The binder covers a patch of strands and loops on an mRNA interferase from Paenibacillus, a surface that mixes nonpolar side chains with hydroxyl groups, arginines and exposed backbone. It is a helical minibinder of 67 residues, and its third helix makes most of the starting contacts.

Target sequence: MTLINKKWSVVHMSLVMERGAVANKVVYKDEIWLADLGENGGSIQSGVRPVLVISNNIGNKFSPNVTVVPITSSTIKRKLPTHVKIVAEEVGFVRDSIAMFESKVTIDKNTGLIHKIMDIPSSYYGELDKASAEAEKRLI

Starting binder sequence: LSPFERRRLELIRMKKEALKQPTSLERLVALLEVFAKAGGQEEVPNRLAIAFINVEEQIEDEEAAAQ

This is the structural model for those sequences.
Amino acid sequence: MTLINKKWSVVHMSLVMERGAVANKVVYKDEIWLADLGENGGSIQSGVRPVLVISNNIGNKFSPNVTVVPITSSTIKRKLPTHVKIVAEEVGFVRDSIAMFESKVTIDKNTGLIHKIMDIPSSYYGELDKASAEAEKRLI
Amino acid sequence: LSPFERRRLELIRMKKEALKQPTSLERLVALLEVFAKAGGQEEVPNRLAIAFINVEEQIEDEEAAAQ
């Protein structure tokens, strides 16, 4: 456990240092990025991990901030209607994952995003729209 | 194939071999070796980072299930 955490910390630090903070990142909705969700957080998934950009492109262009959804491959979590399953083979991941729309967070575009991984396949758009609506649903 | 493309294919092959290790801990250690050889290649290092995160989450799931 402790040795694994130390080795992962070295990999995490290497990624952050190699990429560094880069001003004026260009970000679009439906991109998957590697992001550092860091220590500002009430985020469920702190540290370096994949995220899905869900903010619209007007905001992405003109705001210093973007809204993202964390992606996790943990299988212990109870499934929620705000989760979108992402098939590992379709995105080049090792494990099937979920995008957790109930855990969306707004981060600084230039310091929070590390590197673009890919555009999520458009076949996911229907499920993404449904999960997004469910996360903001009025319950009363 | 260009030397760049050959190196990229070799890193992909090494990642695939690392993921074949029998335990999640052995997979993580093997991925560290592949990461060290990647040496700043943009697409491959990012996919390696995701592999590390996925394997770490698998280890966490296994530890939780053993409780």

All structures and binding changes here are computed predictions, not laboratory observations. Each step makes substitutions in the running best, which at first is the starting binder.

## Step 1: Positions 19 and 40

Should we expect L19E with G40H to boost binding? No, expect a steep decline. Binder L19, in helix 1, rests against target V94, while G40 sits in a binder loop without lasting target contact. The variant cannot be placed reliably on the target. A charge beside nonpolar valine may be costly, but either substitution could be responsible.

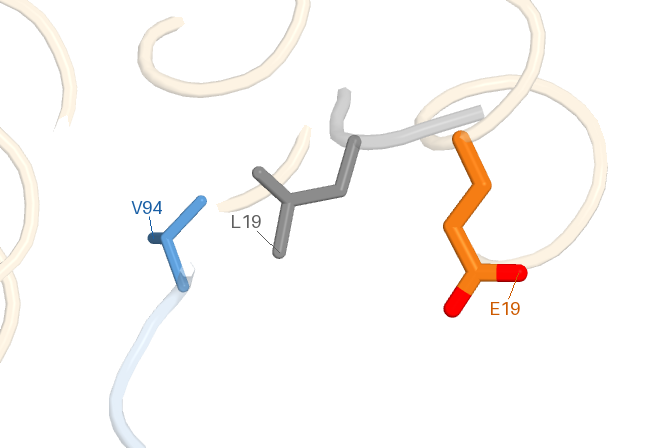
L19E beside target V94, with the old side chain in gray, the new one in orange and the target in blue. In every panel, a dashed line is a polar contact in that particular model; the discussion ignores those that don't recur across predictions.

## Step 2: Positions 57 and 58

Is E57Q with Q58D an upgrade or a downgrade for binding? A large predicted downgrade, with no dependable binding arrangement. In helix 3, binder E57 forms a salt bridge with target R49 and hydrogen bonds with T72 and S73, while binder Q58 lies against target R95. Glutamine at 57 lacks the charge for that bridge, and aspartate shortens the reach at 58. Both may contribute.

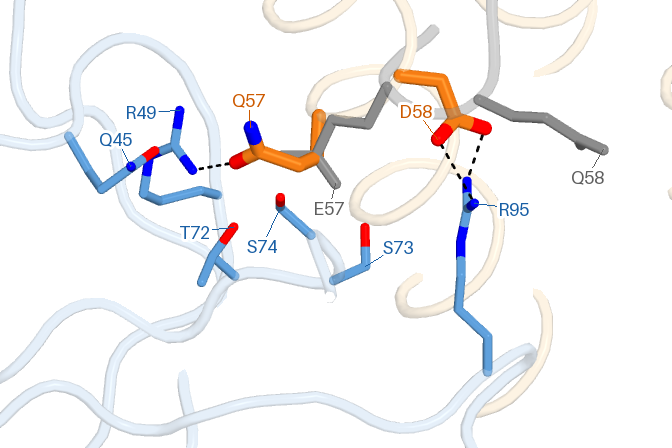
E57Q and Q58D with target Q45, R49, T72, S73, S74 and R95.

## Step 3: Positions 32 and 52

Which direction does binding move with L32F and F52Y? Sharply downward in the prediction. Binder L32, in helix 2, meets target K7 and V11, and binder F52, in helix 3, meets target W8 and V11. The variant's placement is uncertain. Extra bulk or tyrosine's hydroxyl may fit this mostly nonpolar patch poorly.

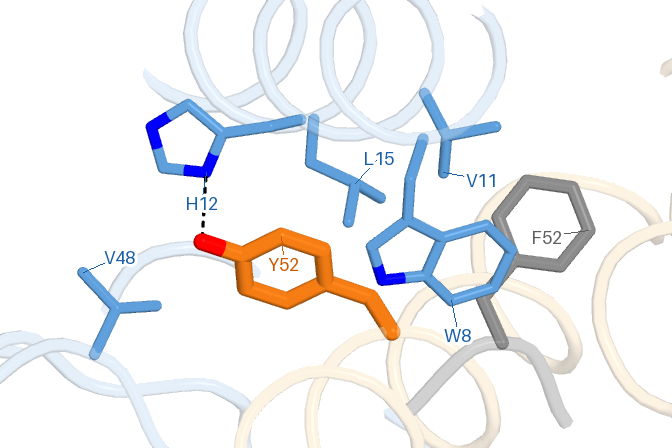
F52Y among target W8, V11, H12, L15 and V48.

## Step 4: Position 45

Is the P45M variant a poorer binder than the running best? No, it is predicted to be a far better one. Binder P45 has no persistent target contact, and methionine only grazes target L15. Meanwhile, binder L32 and E56 lose their packing against target V11 and W8, respectively. These contacts do not explain the gain. Proline restricts the backbone and cannot donate a backbone hydrogen bond, so replacing it may help helix 3 settle. P45M is carried forward.

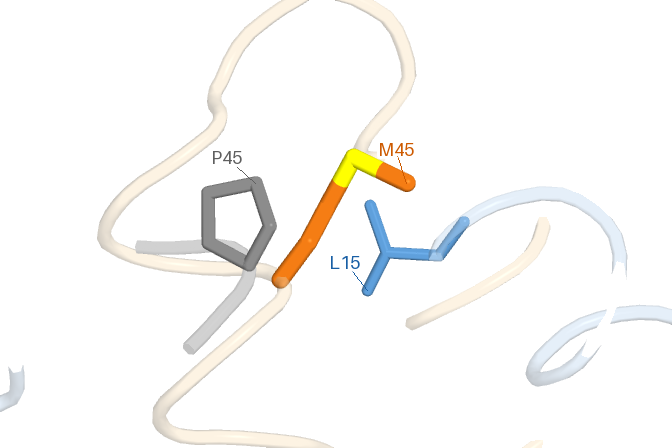
P45M beside target L15.

## Step 5: Positions 35 and 51

How does the variant with F35S and A51L bind compared with the running best? Much more weakly, as modelled, and without a trustworthy placement. In the running best, F35 of helix 2 leans on target W8, and binder A51 of helix 3 just brushes target V94. Serine removes a large nonpolar surface and leucine may crowd a small space, but their effects cannot be separated.

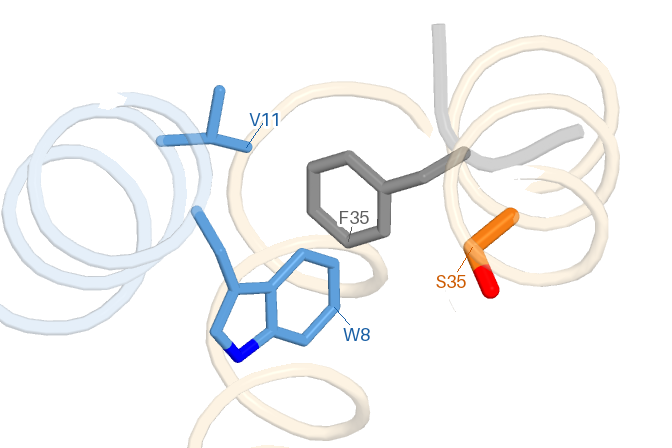
F35S overlaid on the earlier design's pose, with target W8 and V11.

## Step 6: Glutamate at 58

Should we expect Q58E to boost binding? No, expect little change, and the running best stays. Glutamate lies against target R95 just as glutamine does, with no salt bridge appearing, so their similar shape may be what counts. A contact between binder E42 and target R19 disappears at no evident cost.

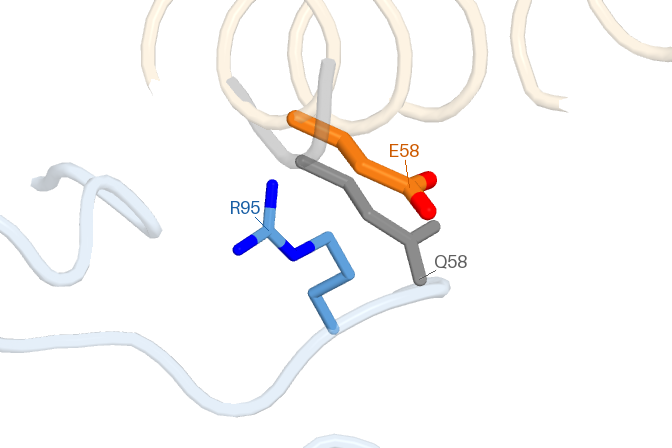
Q58E beside target R95.

## Step 7: Arginine at 58

Is Q58R an upgrade or a downgrade for binding? A severe computed downgrade. Binder Q58 sits against target R95, and with arginine in its place no convincing complex emerges. Repulsion between the two positive side chains, perhaps with crowding, would explain why glutamate is tolerated and arginine is not.

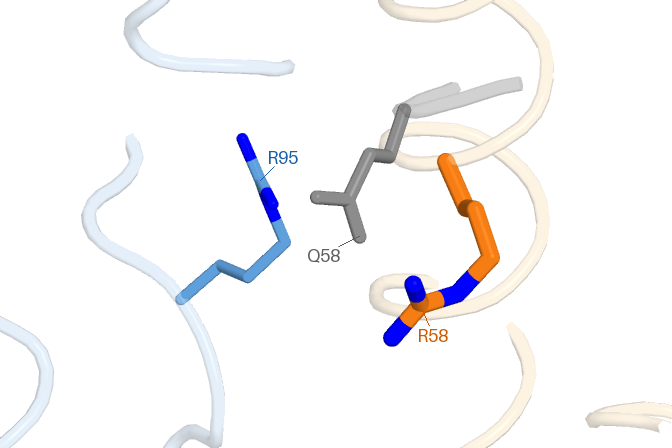
Q58R beside target R95.

## Step 8: Position 32

Which direction does binding move with L32F alone? Predicted binding stays about flat, so leucine remains. In the running best, L32 touches target W8, whereas phenylalanine touches target V11, trading one nonpolar contact for another. This casts suspicion on F52Y in step 3, although that variant also lacks P45M.

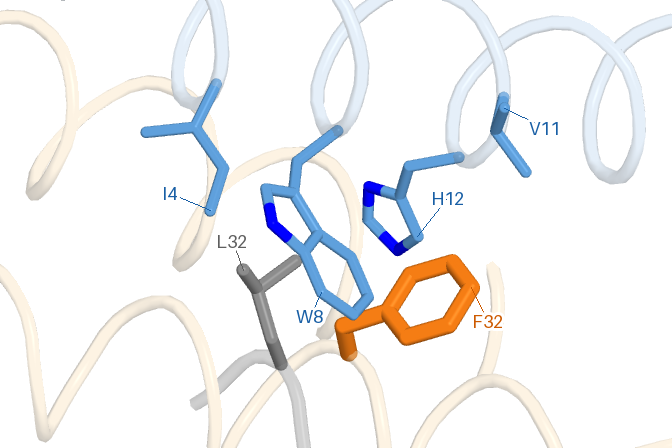
L32F with target I4, W8, V11 and H12.

## Step 9: Position 61

Is the D61T variant a poorer binder than the running best? Yes, it is expected to be far poorer. Late in helix 3, binder D61 nestles against target S74 and I76 and forms a salt bridge with target R95. The variant's contacts are uncertain, but neutral threonine cannot keep the bridge, which probably contributes to the loss.

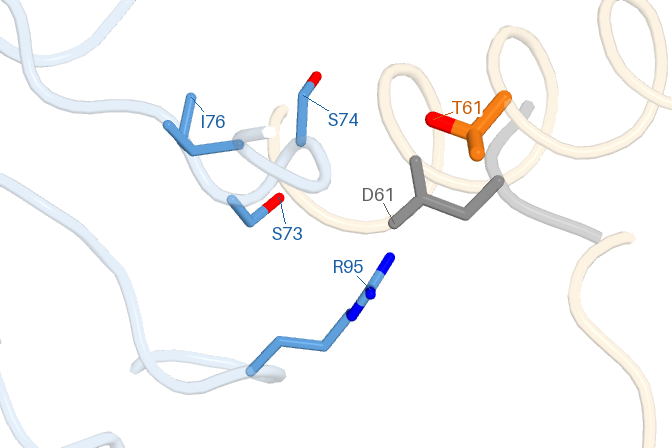
D61T with target S73, S74, I76 and R95.

## Step 10: Positions 49 and 57

How does the variant with A49L and E57Q compare with the running best? It is predicted to bind far more weakly, with no settled position on the target. Binder A49, in helix 3, only skims target H12 and L34, and leucine may be too large there. E57Q again removes the charge that pairs with target R49, though its share of the loss is not isolated.

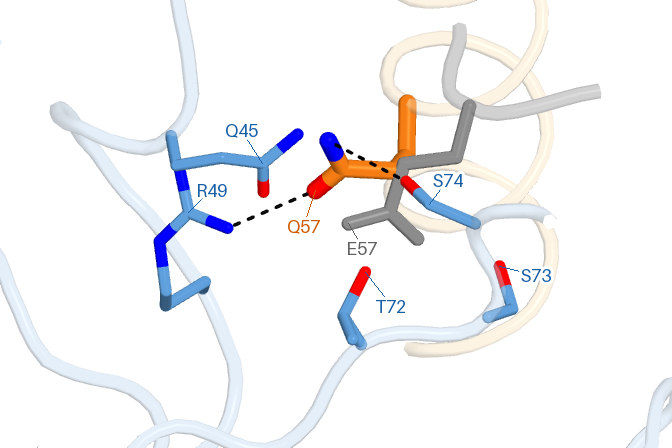
E57Q with target Q45, R49, T72, S73 and S74.

## Step 11: Position 47

Does R47M reduce affinity for the target? Yes, predicted affinity falls greatly. Binder R47, in helix 3, hydrogen bonds to the backbone of target V91 and G92. Methionine's side chain cannot donate such bonds and finds no stable contact. Binder L32 and I50 gain packing against target V11 and P50, respectively, but this apparently cannot replace the polar attachment.

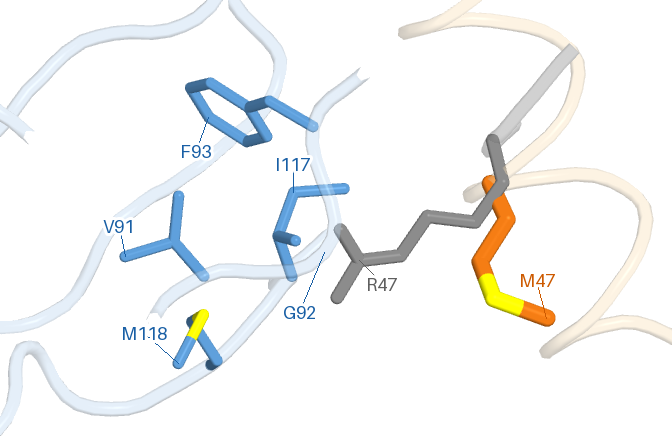
R47M with target V91, G92, F93, I117 and M118.

## Step 12: Position 49

Should we expect A49I to boost binding? No, expect a large drop. Isoleucine turns alanine's light touch on target L34 into fuller packing. However, binder R47 loses its hydrogen bond to the target's G92 backbone, and binder I53 loses contact with target P50. The bulkier, branched side chain may push helix 3 out of its seat.

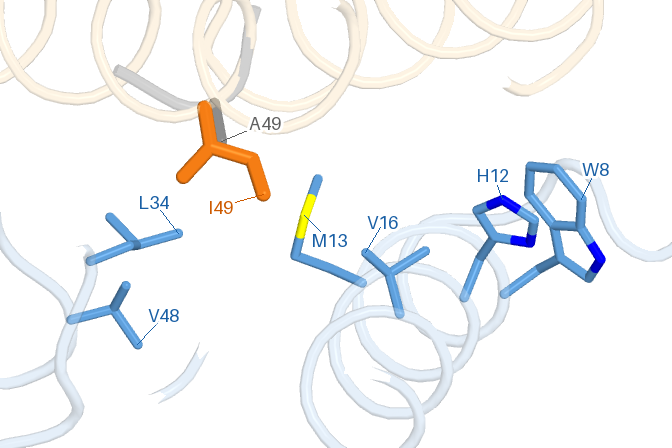
A49I among target W8, H12, M13, V16, L34 and V48.

## Step 13: Position 52

Is F52R an upgrade or a downgrade for binding? A major modelled downgrade. Binder F52 lies against target W8, whereas arginine finds no lasting partner. The binder shifts, and its L19 and E42 come away from target V94 and R19, respectively. A long, charged side chain seems ill suited to this nonpolar neighbourhood.

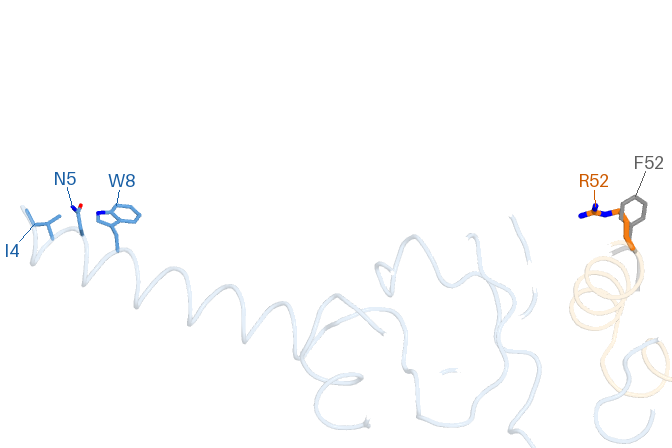
F52R with target I4, N5 and W8.

## Step 14: Positions 19 and 59

Which direction does binding move with L19D and I59S? Steeply downward in the prediction, leaving the binder's placement in doubt. Aspartate replaces the leucine resting on target V94, and serine replaces a helix 3 isoleucine that scarcely reaches target M1. As in step 1, an acid at 19 is a plausible cause, but again it does not come alone.

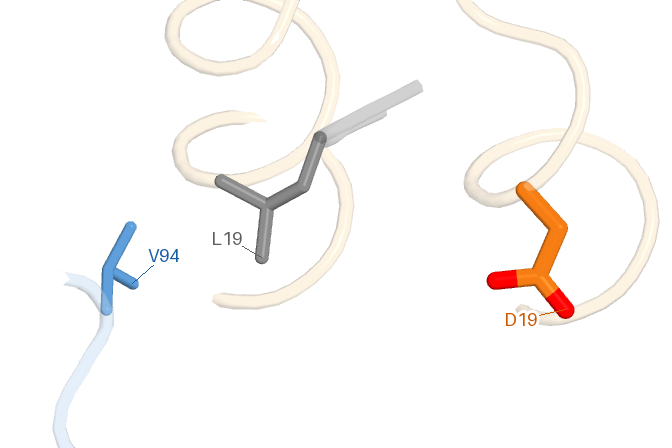
L19D overlaid on the earlier design's pose, beside target V94.

## Step 15: Positions 48 and 58

Is the variant with L48V and Q58Y a poorer binder than the running best? Yes, it is computed to be much poorer, and its contacts cannot be trusted. Binder L48, in helix 3, has only glancing contact with target W8, but valine is less favourable in a helix. Tyrosine at 58 may also be too bulky beside target R95.

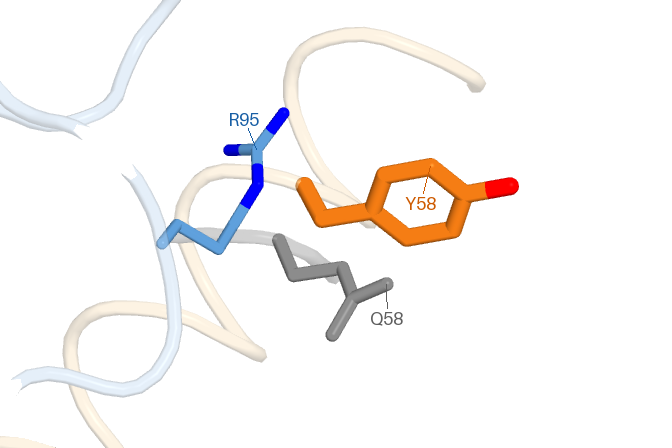
Q58Y beside target R95.

## Step 16: Positions 50 and 57

How does the variant with I50M and E57D bind compared with the running best? Far more weakly, by prediction, and in no reliable orientation. Binder I50, in helix 3, fits against target L34, F93 and I117, a nonpolar cluster that flexible methionine may fill less well. Aspartate at 57 keeps the charge but may fall short of target R49, T72 and S73. Either substitution could account for the decline.

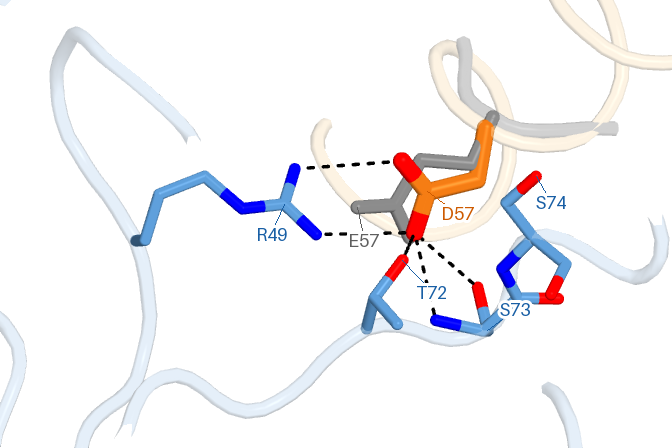
E57D with target R49, T72, S73 and S74.

## Step 17: Positions 32 and 52

Does L32K with F52I reduce affinity for the target? No, predicted affinity increases, and both substitutions are carried forward. Lysine at 32 keeps leucine's contact with target W8, possibly through its hydrocarbon stem. Isoleucine at 52 gives up phenylalanine's contact with that tryptophan, and binder E42 parts from target R19. The contacts do not explain the gain, and neither substitution can be credited alone. The result does suggest that F52R suffers more from adding arginine than from losing the ring.

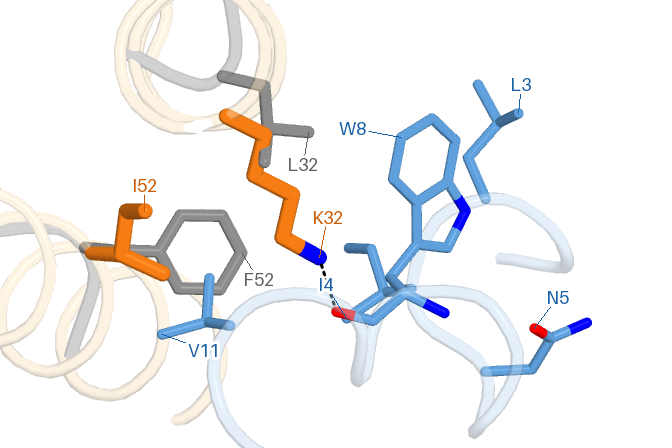
L32K and F52I with target L3, I4, N5, W8 and V11.

## What this target wants

The overall best design carries P45M, L32K and F52I. It is predicted to bind far better than the start, with a confidently modelled interface.

Final binder sequence: LSPFERRRLELIRMKKEALKQPTSLERLVALKEVFAKAGGQEEVMNRLAIAIINVEEQIEDEEAAAQ

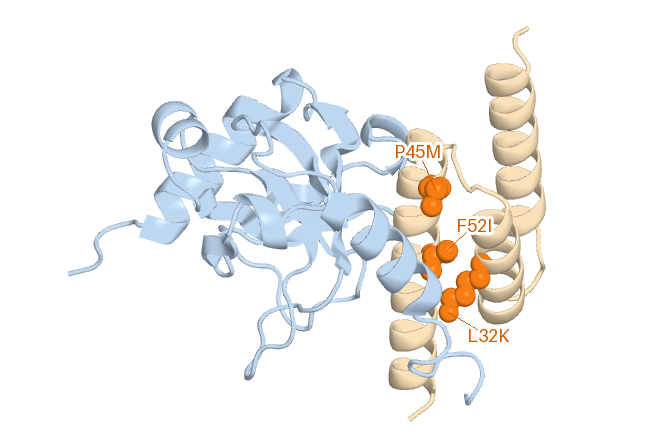
The whole final complex, with the target in pale blue, the binder in pale orange and the side chains that differ from the start as orange spheres.

The predictions favor a helix that combines polar anchors with closely fitted nonpolar side chains. Glutamate at binder position 57 pairs with target R49 and hydrogen bonds to T72 and S73, while aspartate at 61 engages target R95 and T75. Binder R47 and N54 supply hydrogen bonds to the target's backbone, at V91 and G92 and at V94 and R95, respectively. Single substitutions support the importance of binder R47 and D61, whereas the case for E57 rests on its contacts and on paired substitutions.

Aliphatic side chains suit the nonpolar surface, with binder L19 on target V94, binder I50 on target L34, F93 and I117, and binder I53 on target V48 and P50. Binder E42 and N46 add contacts at target H115. The predictions also favor methionine over proline at 45, a small residue at 49, glutamine or glutamate at 58, and lysine at 32 together with isoleucine at 52.

They argue against removing the binder's charged anchors, adding bulk at 49, or placing arginine at 52 or 58. Acids at 19 also look unfavourable, though they appear only alongside other substitutions.